# Fitting a minibinder to Pirin

The surface this binder covers on Pirin, from Rhodobacterales, combines a helix, short stretches of strand and several loops. The binder has 68 residues and lays five strands across that surface.

Target sequence, possibly a single domain: MSIRPINFSSQARPAMEGAGVHLHRVFGFGETEPFDPFLMMDDFRNDDPSKYVKGFPWHPHRGIETITYVLKGNVQHSDSLGNNGTLSDGDVQWMTAGSGIIHQEMPSGNEQGQMHGFQLWANLPKNQKMCTPRYLDIRSNEISTLTDDDGTHIRVIAGDYRGYKGLVDGIDTDPSYLDITLMPNVKKRFPFDTRRQGFAYIFEGSANFGNSSAPFGVNVEKEFKGQEMKIRDQSGNRTLVVFGDGDEIEVTAGEHGVRFLLVSGAPLREPVAWHGPIVMNTRAELQKAFQELNSGEFVKTGAEWKFGS

Starting binder sequence: FDFDDFDRPKIQFSFDFGDGDVVTFRFTRKDDDGDSALTVVDRDPDGDVEVVEYVFDADGKMTVYRYR

Predicted structure:
């Protein structure tokens, strides 16, 4: 058994998406190989409704899956398959866009105006990019949860942890998506199969990962630039951690505990052609998708045609 | 006329087919009773404009309209 070292780490960066939603981009466009089979992740956390209520109005997707996980607040959604609903605290939507969906996601927050959630994009293998779309709304009380002997609390959104299984199946990238809370100063190991690729994202508290206190760890650039030789081996809030090779990770929670997402999947190692909400393997496939949006033929299921004036 | 009609979300992206034909996607939030839409605007090099609207009613039914 070997503990995965930190390959690199970074802070999520401010961005604006949709019709004007202020969020933090954890990773995204421009670097796909370290995150394969995942494409992008956003942390949308804001207590000011003016920063999120403009939402994500009707937009298309093809060739990917989107996973929306709401921690606080409400997100109303609807789509071209005739689905609609509201995600509330602890709810997950797992959408397979496949051949094409047009949908909207409209956050409204809670009574205190708080909104906090995540959107993760997972790629589909080339032979499944045109598969039939589906939505899977998972209510918070349907998500498998456990508390370990050391007080560690785990929500299993996808995958399997100690026999506790997520509800999502039939996904070719074999995702694991865990929401993990460690008590202060707890040290714990998690399985992380050597064939998988993935990351941790810390969104509350702090932690150290593995035995790494190497310069590749947190704050290396800052300490080098400032001529300080302090090497920090705790990762803080809004921190992405990408792992090197090994078959498990080791986490030590900081003095106030830590809450983080642990996400992994089976790499595709396939070409990526990416333009906006459309992710295919080739530019010709991108062109086809936009041609079909322009012709009205983008949605392959459930569409009804009418001629306008 | 009413400047409040400009509360619609901005166009977020476009795609250039490489022959001078550009498709622009206009995201539309519902500001009135009933319907909301995704509008797709295609401007060819000659300045002709084609519009396709994906309109969603209150029951979630999608209807596609083409305009020239």
């Amino acid at each position: 058994m070997s503990i995965r070292p930190i390959n690199f780490s970074s802070q999520a960066r401010p961005a604006m998406e949709g019709a004007g939603v202020h969020l933090h981009r954890v990773f995204g466009f421009g670097e796909t190989e370290p995150f394969d089979p995942f494409l992008m992740m956003d942390d949308f956390r804001n207590d000011d409704p003016s920063k999120y209520v403009k939402g994500f109005p009707w937009h298309p997707h093809r060739g990917i899956e989107t996973i929306t996980y709401v921690l606080k607040g409400n997100v109303q959604h609807s789509d071209s398959l005739g689905n609609n609903g509201t995600l509330s605290d602890g709810d997950v939507q797992w959408m397979t866009a496949g051949s094409g969906i047009i949908h909207q996601e409209m956050p409204s927050g809670n009574e205190q105006g708080q909104m906090h959630g995540f959107q993760l994009w997972a790629n589909l293998p080339k032979n499944q990019k045109m598969c039939t779309p589906r939505y899977l709304d998972i209510r918070s009380n349907e998500i498998s949860t456990l508390t370990d002997d050391d007080g560690t609390h785990i929500r299993v959104i996808a995958g399997d942890y100690r026999g506790y299984k997520g509800l999502v199946d039939g996904i070719d990238t074999d995702p694991s998506y865990l929401d993990i809370t460690l008590m202060p100063n707890v040290k714990k190991r998690f399985p992380f199969d050597t064939r998988r690729q993935g990351f941790a994202y810390i969104f509350e508290g702090s932690a150290n990962f593995g035995n790494s206190s190497a310069p590749f760890g947190v704050n290396v650039e800052k300490e080098f630039k400032g001529q300080e030789m302090k090497i920090r081996d705790q990762s803080g809030n809004r921190t992405l951690v990408v792992f090197g090779d090994g078959d498990e990770i080791e986490v030590t929670a900081g003095e106030h505990g830590v809450r983080f997402l642990l996400v992994s999947g089976a790499p595709l190692r396939e070409p990526v052609a990416w333009h906006g909400p459309i992710v295919m393997n080739t530019r010709a496939e991108l062109q086809k998708a936009f041609q079909e949006l322009n012709s009205g033929e983008f949605v392959k299921t459930g569409a009804e045609w009418k001629f306008g004036s | 006329f009413d400047f409040d009609d400009f509360d619609r979300p901005k166009i977020q992206f476009s795609f250039d087919f490489g022959d001078g034909d550009v498709v622009t996607f206009r995201f539309t939030r519902k500001d009135d009773d009933g319907d909301s839409a995704l509008t797709v605007v295609d401007r060819d090099p000659d300045g002709d404009v084609e519009v396709v609207e994906y309109v969603f009613d209150a029951d979630g039914k999608m209807t596609v309209y083409r305009y020239r």

All structures and binding effects here come from computation rather than experiment. Each step modifies the best design so far, and every position number refers to the binder.

## The loops and the first two strands

What happens with P to V at position 9, F to Y at position 17, L to F at position 38 and R to L at position 66? P9 grazes target A19 and P57, F17 rests on target Q287, F290 and Q291, and L38 meets target W58 and I102. R66 contacts target S295 and W305.

Prediction: Binding is weaker, so the starting design stays. The variant has no reliable placement, leaving the cause unresolved.

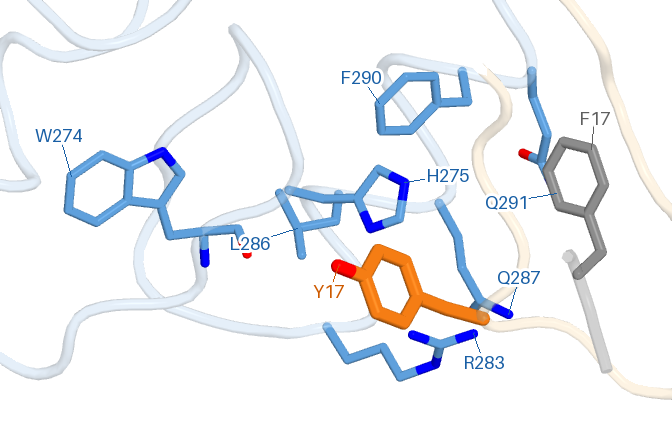
F to Y at position 17, overlaid on the earlier pose, with the old side chain gray, the new orange, and target residues including Q287, F290 and Q291 blue. Dashes in these pictures mark polar contacts in a single prediction; the text goes by what most predictions agree on, which may be fewer bonds.

What about F to P at position 27 alone, where the second strand sets an aromatic ring against target P57 and W58?

Prediction: Binding is far stronger, and the substitution is kept. Proline touches only target P57, while binder F25 gains target P277 and binder L38 gains target P60. The compact ring may let its neighbors settle closer, outweighing some lost contact with target E304 and W305.

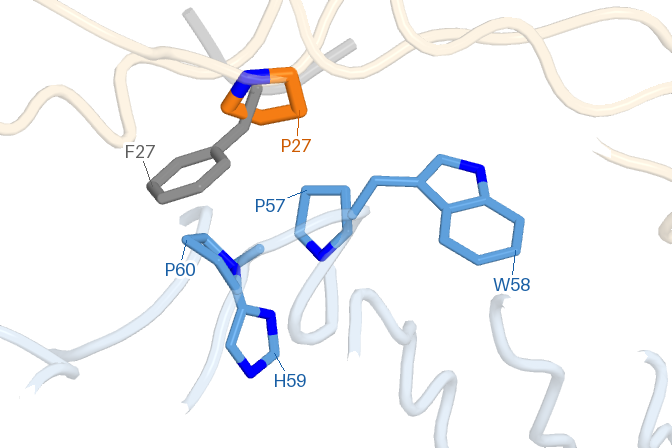
F to P at position 27, beside target P57, W58 and P60.

How does the design respond to F to H at position 13, F to K at position 15, D to E at position 42 and F to D at position 56? F13 covers target G276 and P277, F15 lies against target L286 and F290, D42 hydrogen-bonds to target N294, and F56 meets target W58, S80 and I102.

Prediction: It comes out far behind and is dropped. No dependable pose emerges, but placing charges on two largely nonpolar patches is a plausible cause.

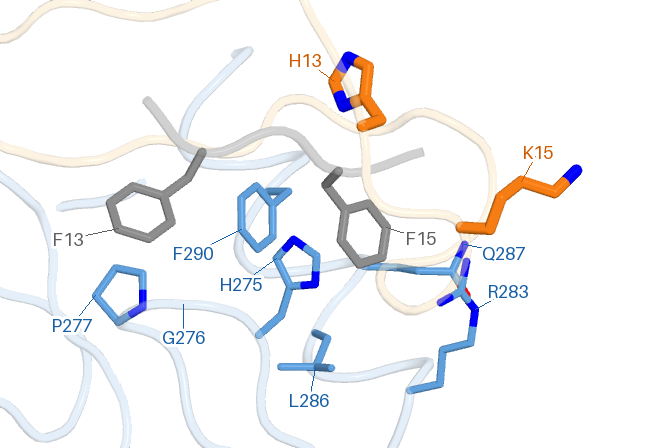
F to K at position 15 and F to H at position 13, overlaid on the earlier pose near target P277, L286 and F290.

What follows from F to S at position 13, F to L at position 17, F to Y at position 25 and R to E at position 66? F13 and F25 share target P277, with F25 also reaching target P60, F290 and L293. F17 lies on the target helix, and R66 bonds to the backbone of target S295.

Prediction: Binding is about the same, and nothing is kept. S13 and the L17 backbone hydrogen-bond to target H275 and Q287, respectively. L17 loses target F290, Y25 loses target L293, and E66 makes only glancing contact, so gains and losses may cancel.

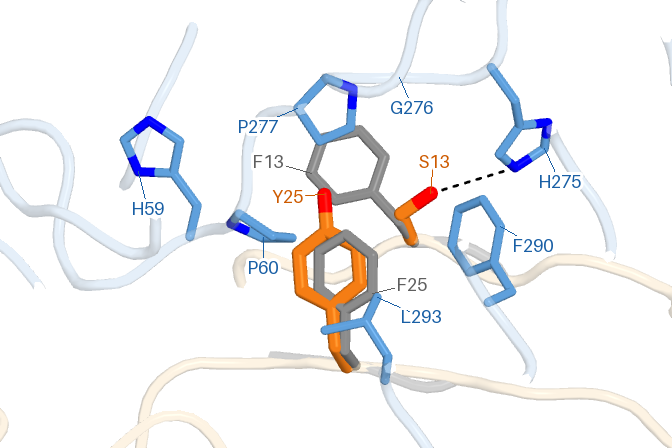
F to Y at position 25 and F to S at position 13, near target P60, H275 and P277.

And S to T at position 14, F to Y at position 17, V to T at position 23 and R to K at position 66? The S14 backbone bonds to target H275, and V23 touches target N294. F17 and R66 meet the target helix as before.

Prediction: The effect is positive, and all four carry forward. T14 and K66 retain their hydrogen bonds, and K66 adds contact with target F307. Y17 keeps its packing and bonds to the backbone of target Q291, while T23 shifts to target F290. Binder D42 loses its bond to target N294. A closer fit along the helix may explain the gain, though no single substitution can claim it.

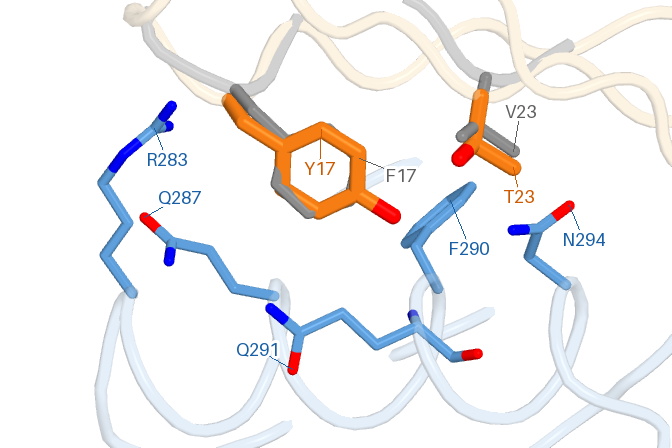
F to Y at position 17 and V to T at position 23, near target F290, Q291 and N294.

## Across the sheet

What comes of F to L at position 25, V to T at position 52, T to S at position 63 and V to I at position 64? F25 sits among target P60, P277, F290 and L293. The other three touch target N294, K306 and W305, respectively.

Prediction: The variant comes out level and is set aside. L25 loses target P277, T52 bonds to the backbone of target N294, and I64 adds target G296. These conservative substitutions probably preserve most of the fit.

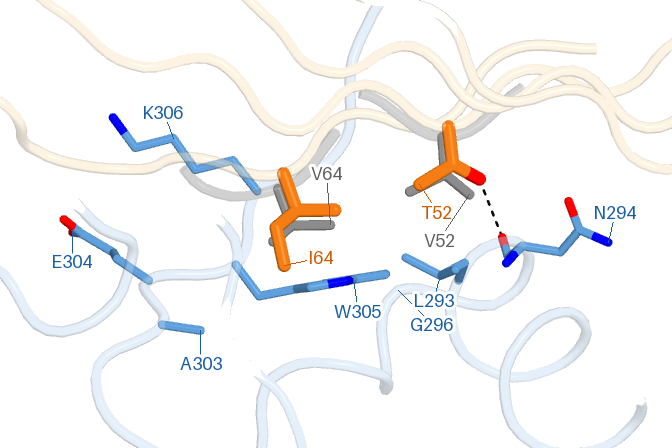
V to I at position 64 and V to T at position 52, near target N294, G296 and W305.

How about F to Y at positions 15 and 25, Y to R at position 54 and V to H at position 64? Both phenylalanines touch target F290, and V64 touches target W305. Y54 lies against target I102, L293 and G296 and bonds to the target backbone at E292 and L293.

Prediction: Binding is much weaker, and the step is discarded without a trustworthy pose. Tyrosine at position 25 is tolerated in an earlier combination, so suspicion leans toward added polarity at the other three sites.

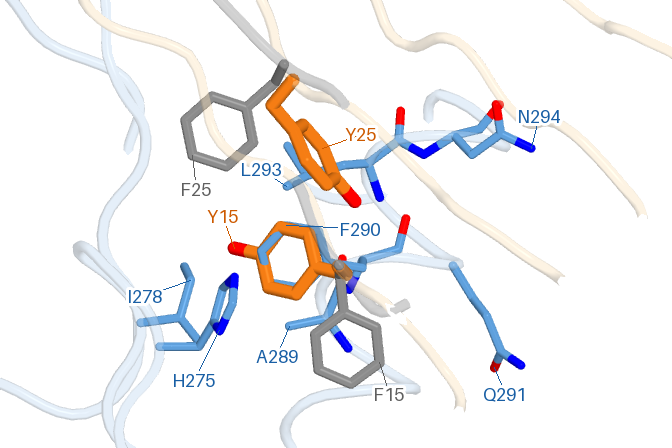
F to Y at positions 15 and 25, overlaid on the earlier pose near target H275, F290 and L293.

What does F to W at position 13 do, enlarging the ring over target G276 and P277?

Prediction: Binding hardly changes, and F13 stays. Tryptophan touches the same residues. Since serine also appears here in a neutral step, ring size seems to matter little.

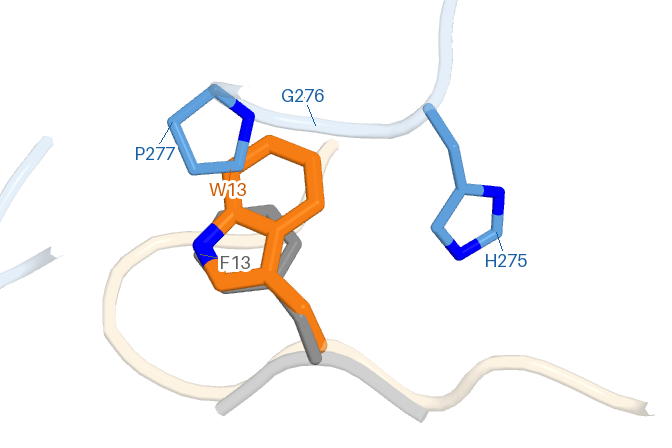
F to W at position 13, beside target H275, G276 and P277.

## The opening loop and the fourth and fifth strands

What is the effect of D to N at position 4, a loop residue with no lasting target contact?

Prediction: The effect is neutral, and D4 remains. Asparagine finds no partner either, suggesting this charge contributes little.

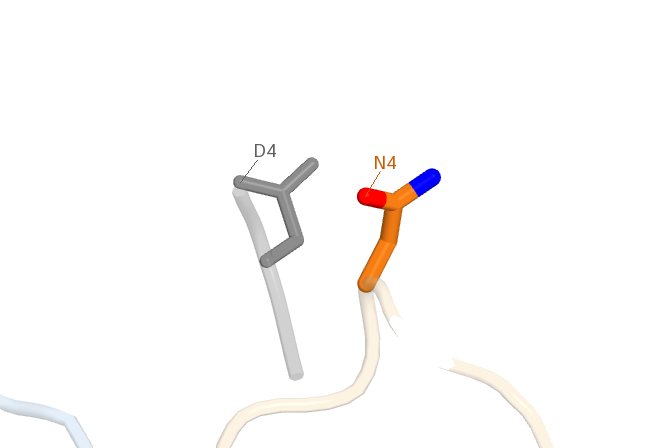
D to N at position 4, with the old binder overlaid on the new pose and no target residue nearby.

How does V to I at position 64 fare alone? Valine leans on target W305 and pairs its backbone with target K306.

Prediction: It ties with the best design so far, which stands. Isoleucine adds contact with target G296 and a backbone bond to target E304, but these bring no evident benefit.

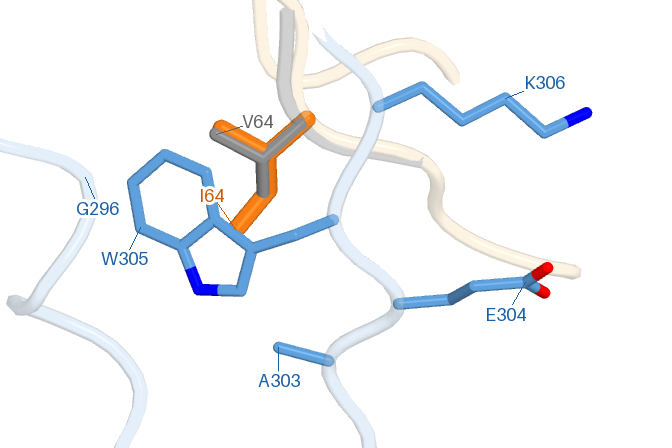
V to I at position 64, near target G296, E304, W305 and K306.

What about F to V at position 3, V to T at position 52, T to S at position 63 and Y to K at position 65? F3 has no regular partner, while the others touch target N294, K306 and G308, respectively.

Prediction: Binding is essentially unchanged, and none is adopted. T52 again bonds to target N294, while S63 and K65 let go of the target. Those fifth-strand contacts appear dispensable.

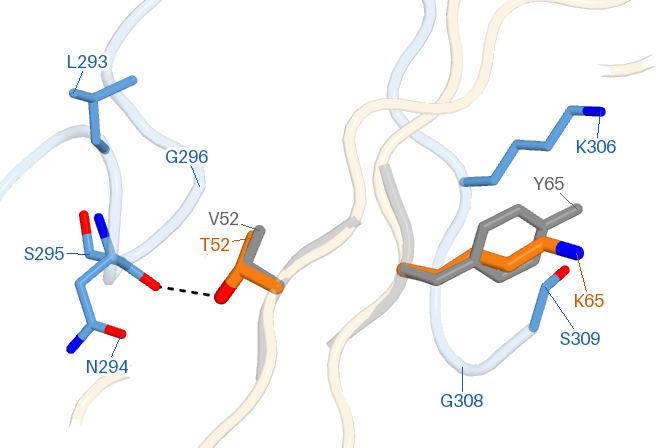
V to T at position 52 and Y to K at position 65, near target N294, K306 and G308.

What happens with G to H at position 60, where glycine just brushes target D79 and G82?

Prediction: The two designs are about even, so glycine stays. Histidine reaches target S78 and N84, perhaps too polar a patch to reward extra packing.

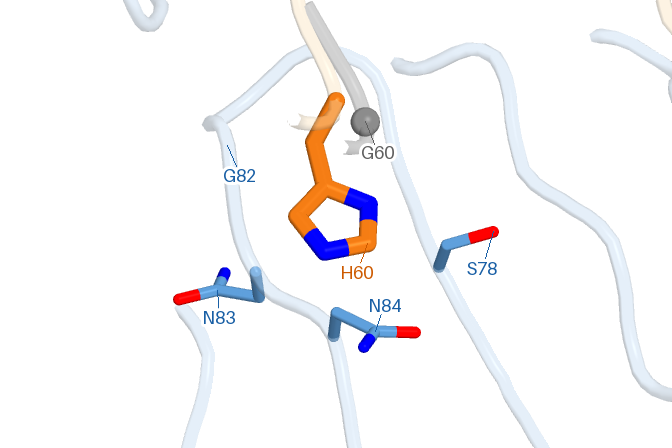
G to H at position 60, near target S78, G82 and N84.

Where do F to Q at position 3, F to M at position 6, Y to V at position 54 and F to L at position 56 lead? F3 is unengaged, and F6 rests on target P14 and A15. Y54 and F56 together span target W58, S80, I102 and L293.

Prediction: The effect is strongly negative, and the variant, which cannot be placed reliably, is dropped. Valine and leucine are still nonpolar, so the fourth strand may need aromatic bulk or tyrosine's hydrogen bonds, although position 6 could contribute.

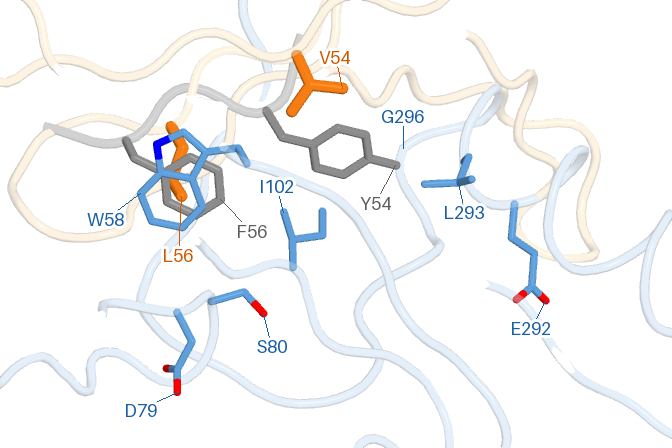
Y to V at position 54 and F to L at position 56, overlaid on the earlier pose near target W58, I102 and L293.

What does F to V at position 3 do by itself, replacing a ring with no steady hold on the target?

Prediction: Binding stays level, and F3 is retained. Valine is equally unengaged, probably because this position lies outside the interface.

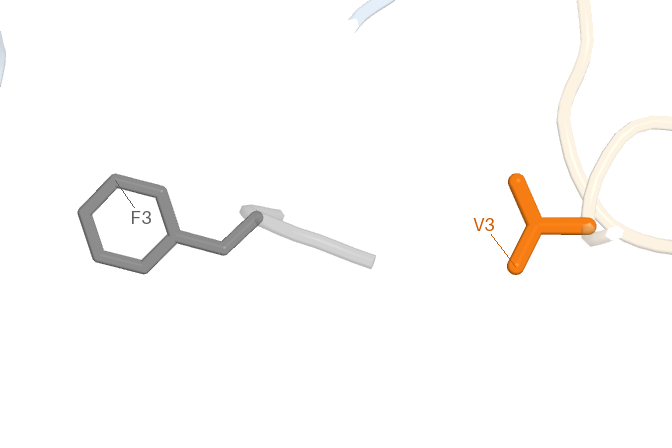
F to V at position 3, with the old binder overlaid on the new pose and no target residue in range.

## The whole interface

The overall best design carries P27, T14, Y17, T23 and K66. Its interface is modelled with confidence, and its predicted binding is far stronger than the starting design's.

Final binder sequence: FDFDDFDRPKIQFTFDYGDGDVTTFRPTRKDDDGDSALTVVDRDPDGDVEVVEYVFDADGKMTVYKYR

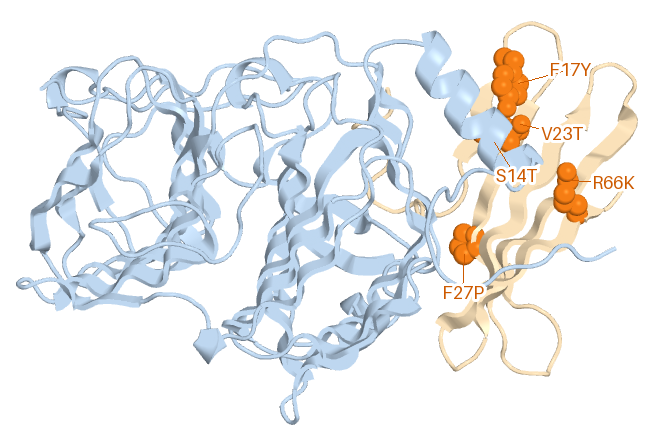
The final complex, with the target pale blue, the binder pale orange and the substituted side chains as orange spheres.

The predictions favor keeping binder F15 against target L286 and F290, and binder Y54 and F56 across target W58, I102 and L293. Every step altering any of these falls far behind, although each changes several positions. Charged replacements at these sites, or smaller ones at 54 and 56, look best avoided.

The clearest single preference is for proline over phenylalanine at position 27, beside target P57. Threonines at 14 and 23, tyrosine at 17 and lysine at 66 are favored as a group. Position 25 accepts leucine or tyrosine in the combinations tried, 64 suits a branched nonpolar residue, and 3, 4, 13, 52, 60, 63 and 65 show room for variation. Added contacts at the edges do not by themselves strengthen predicted binding.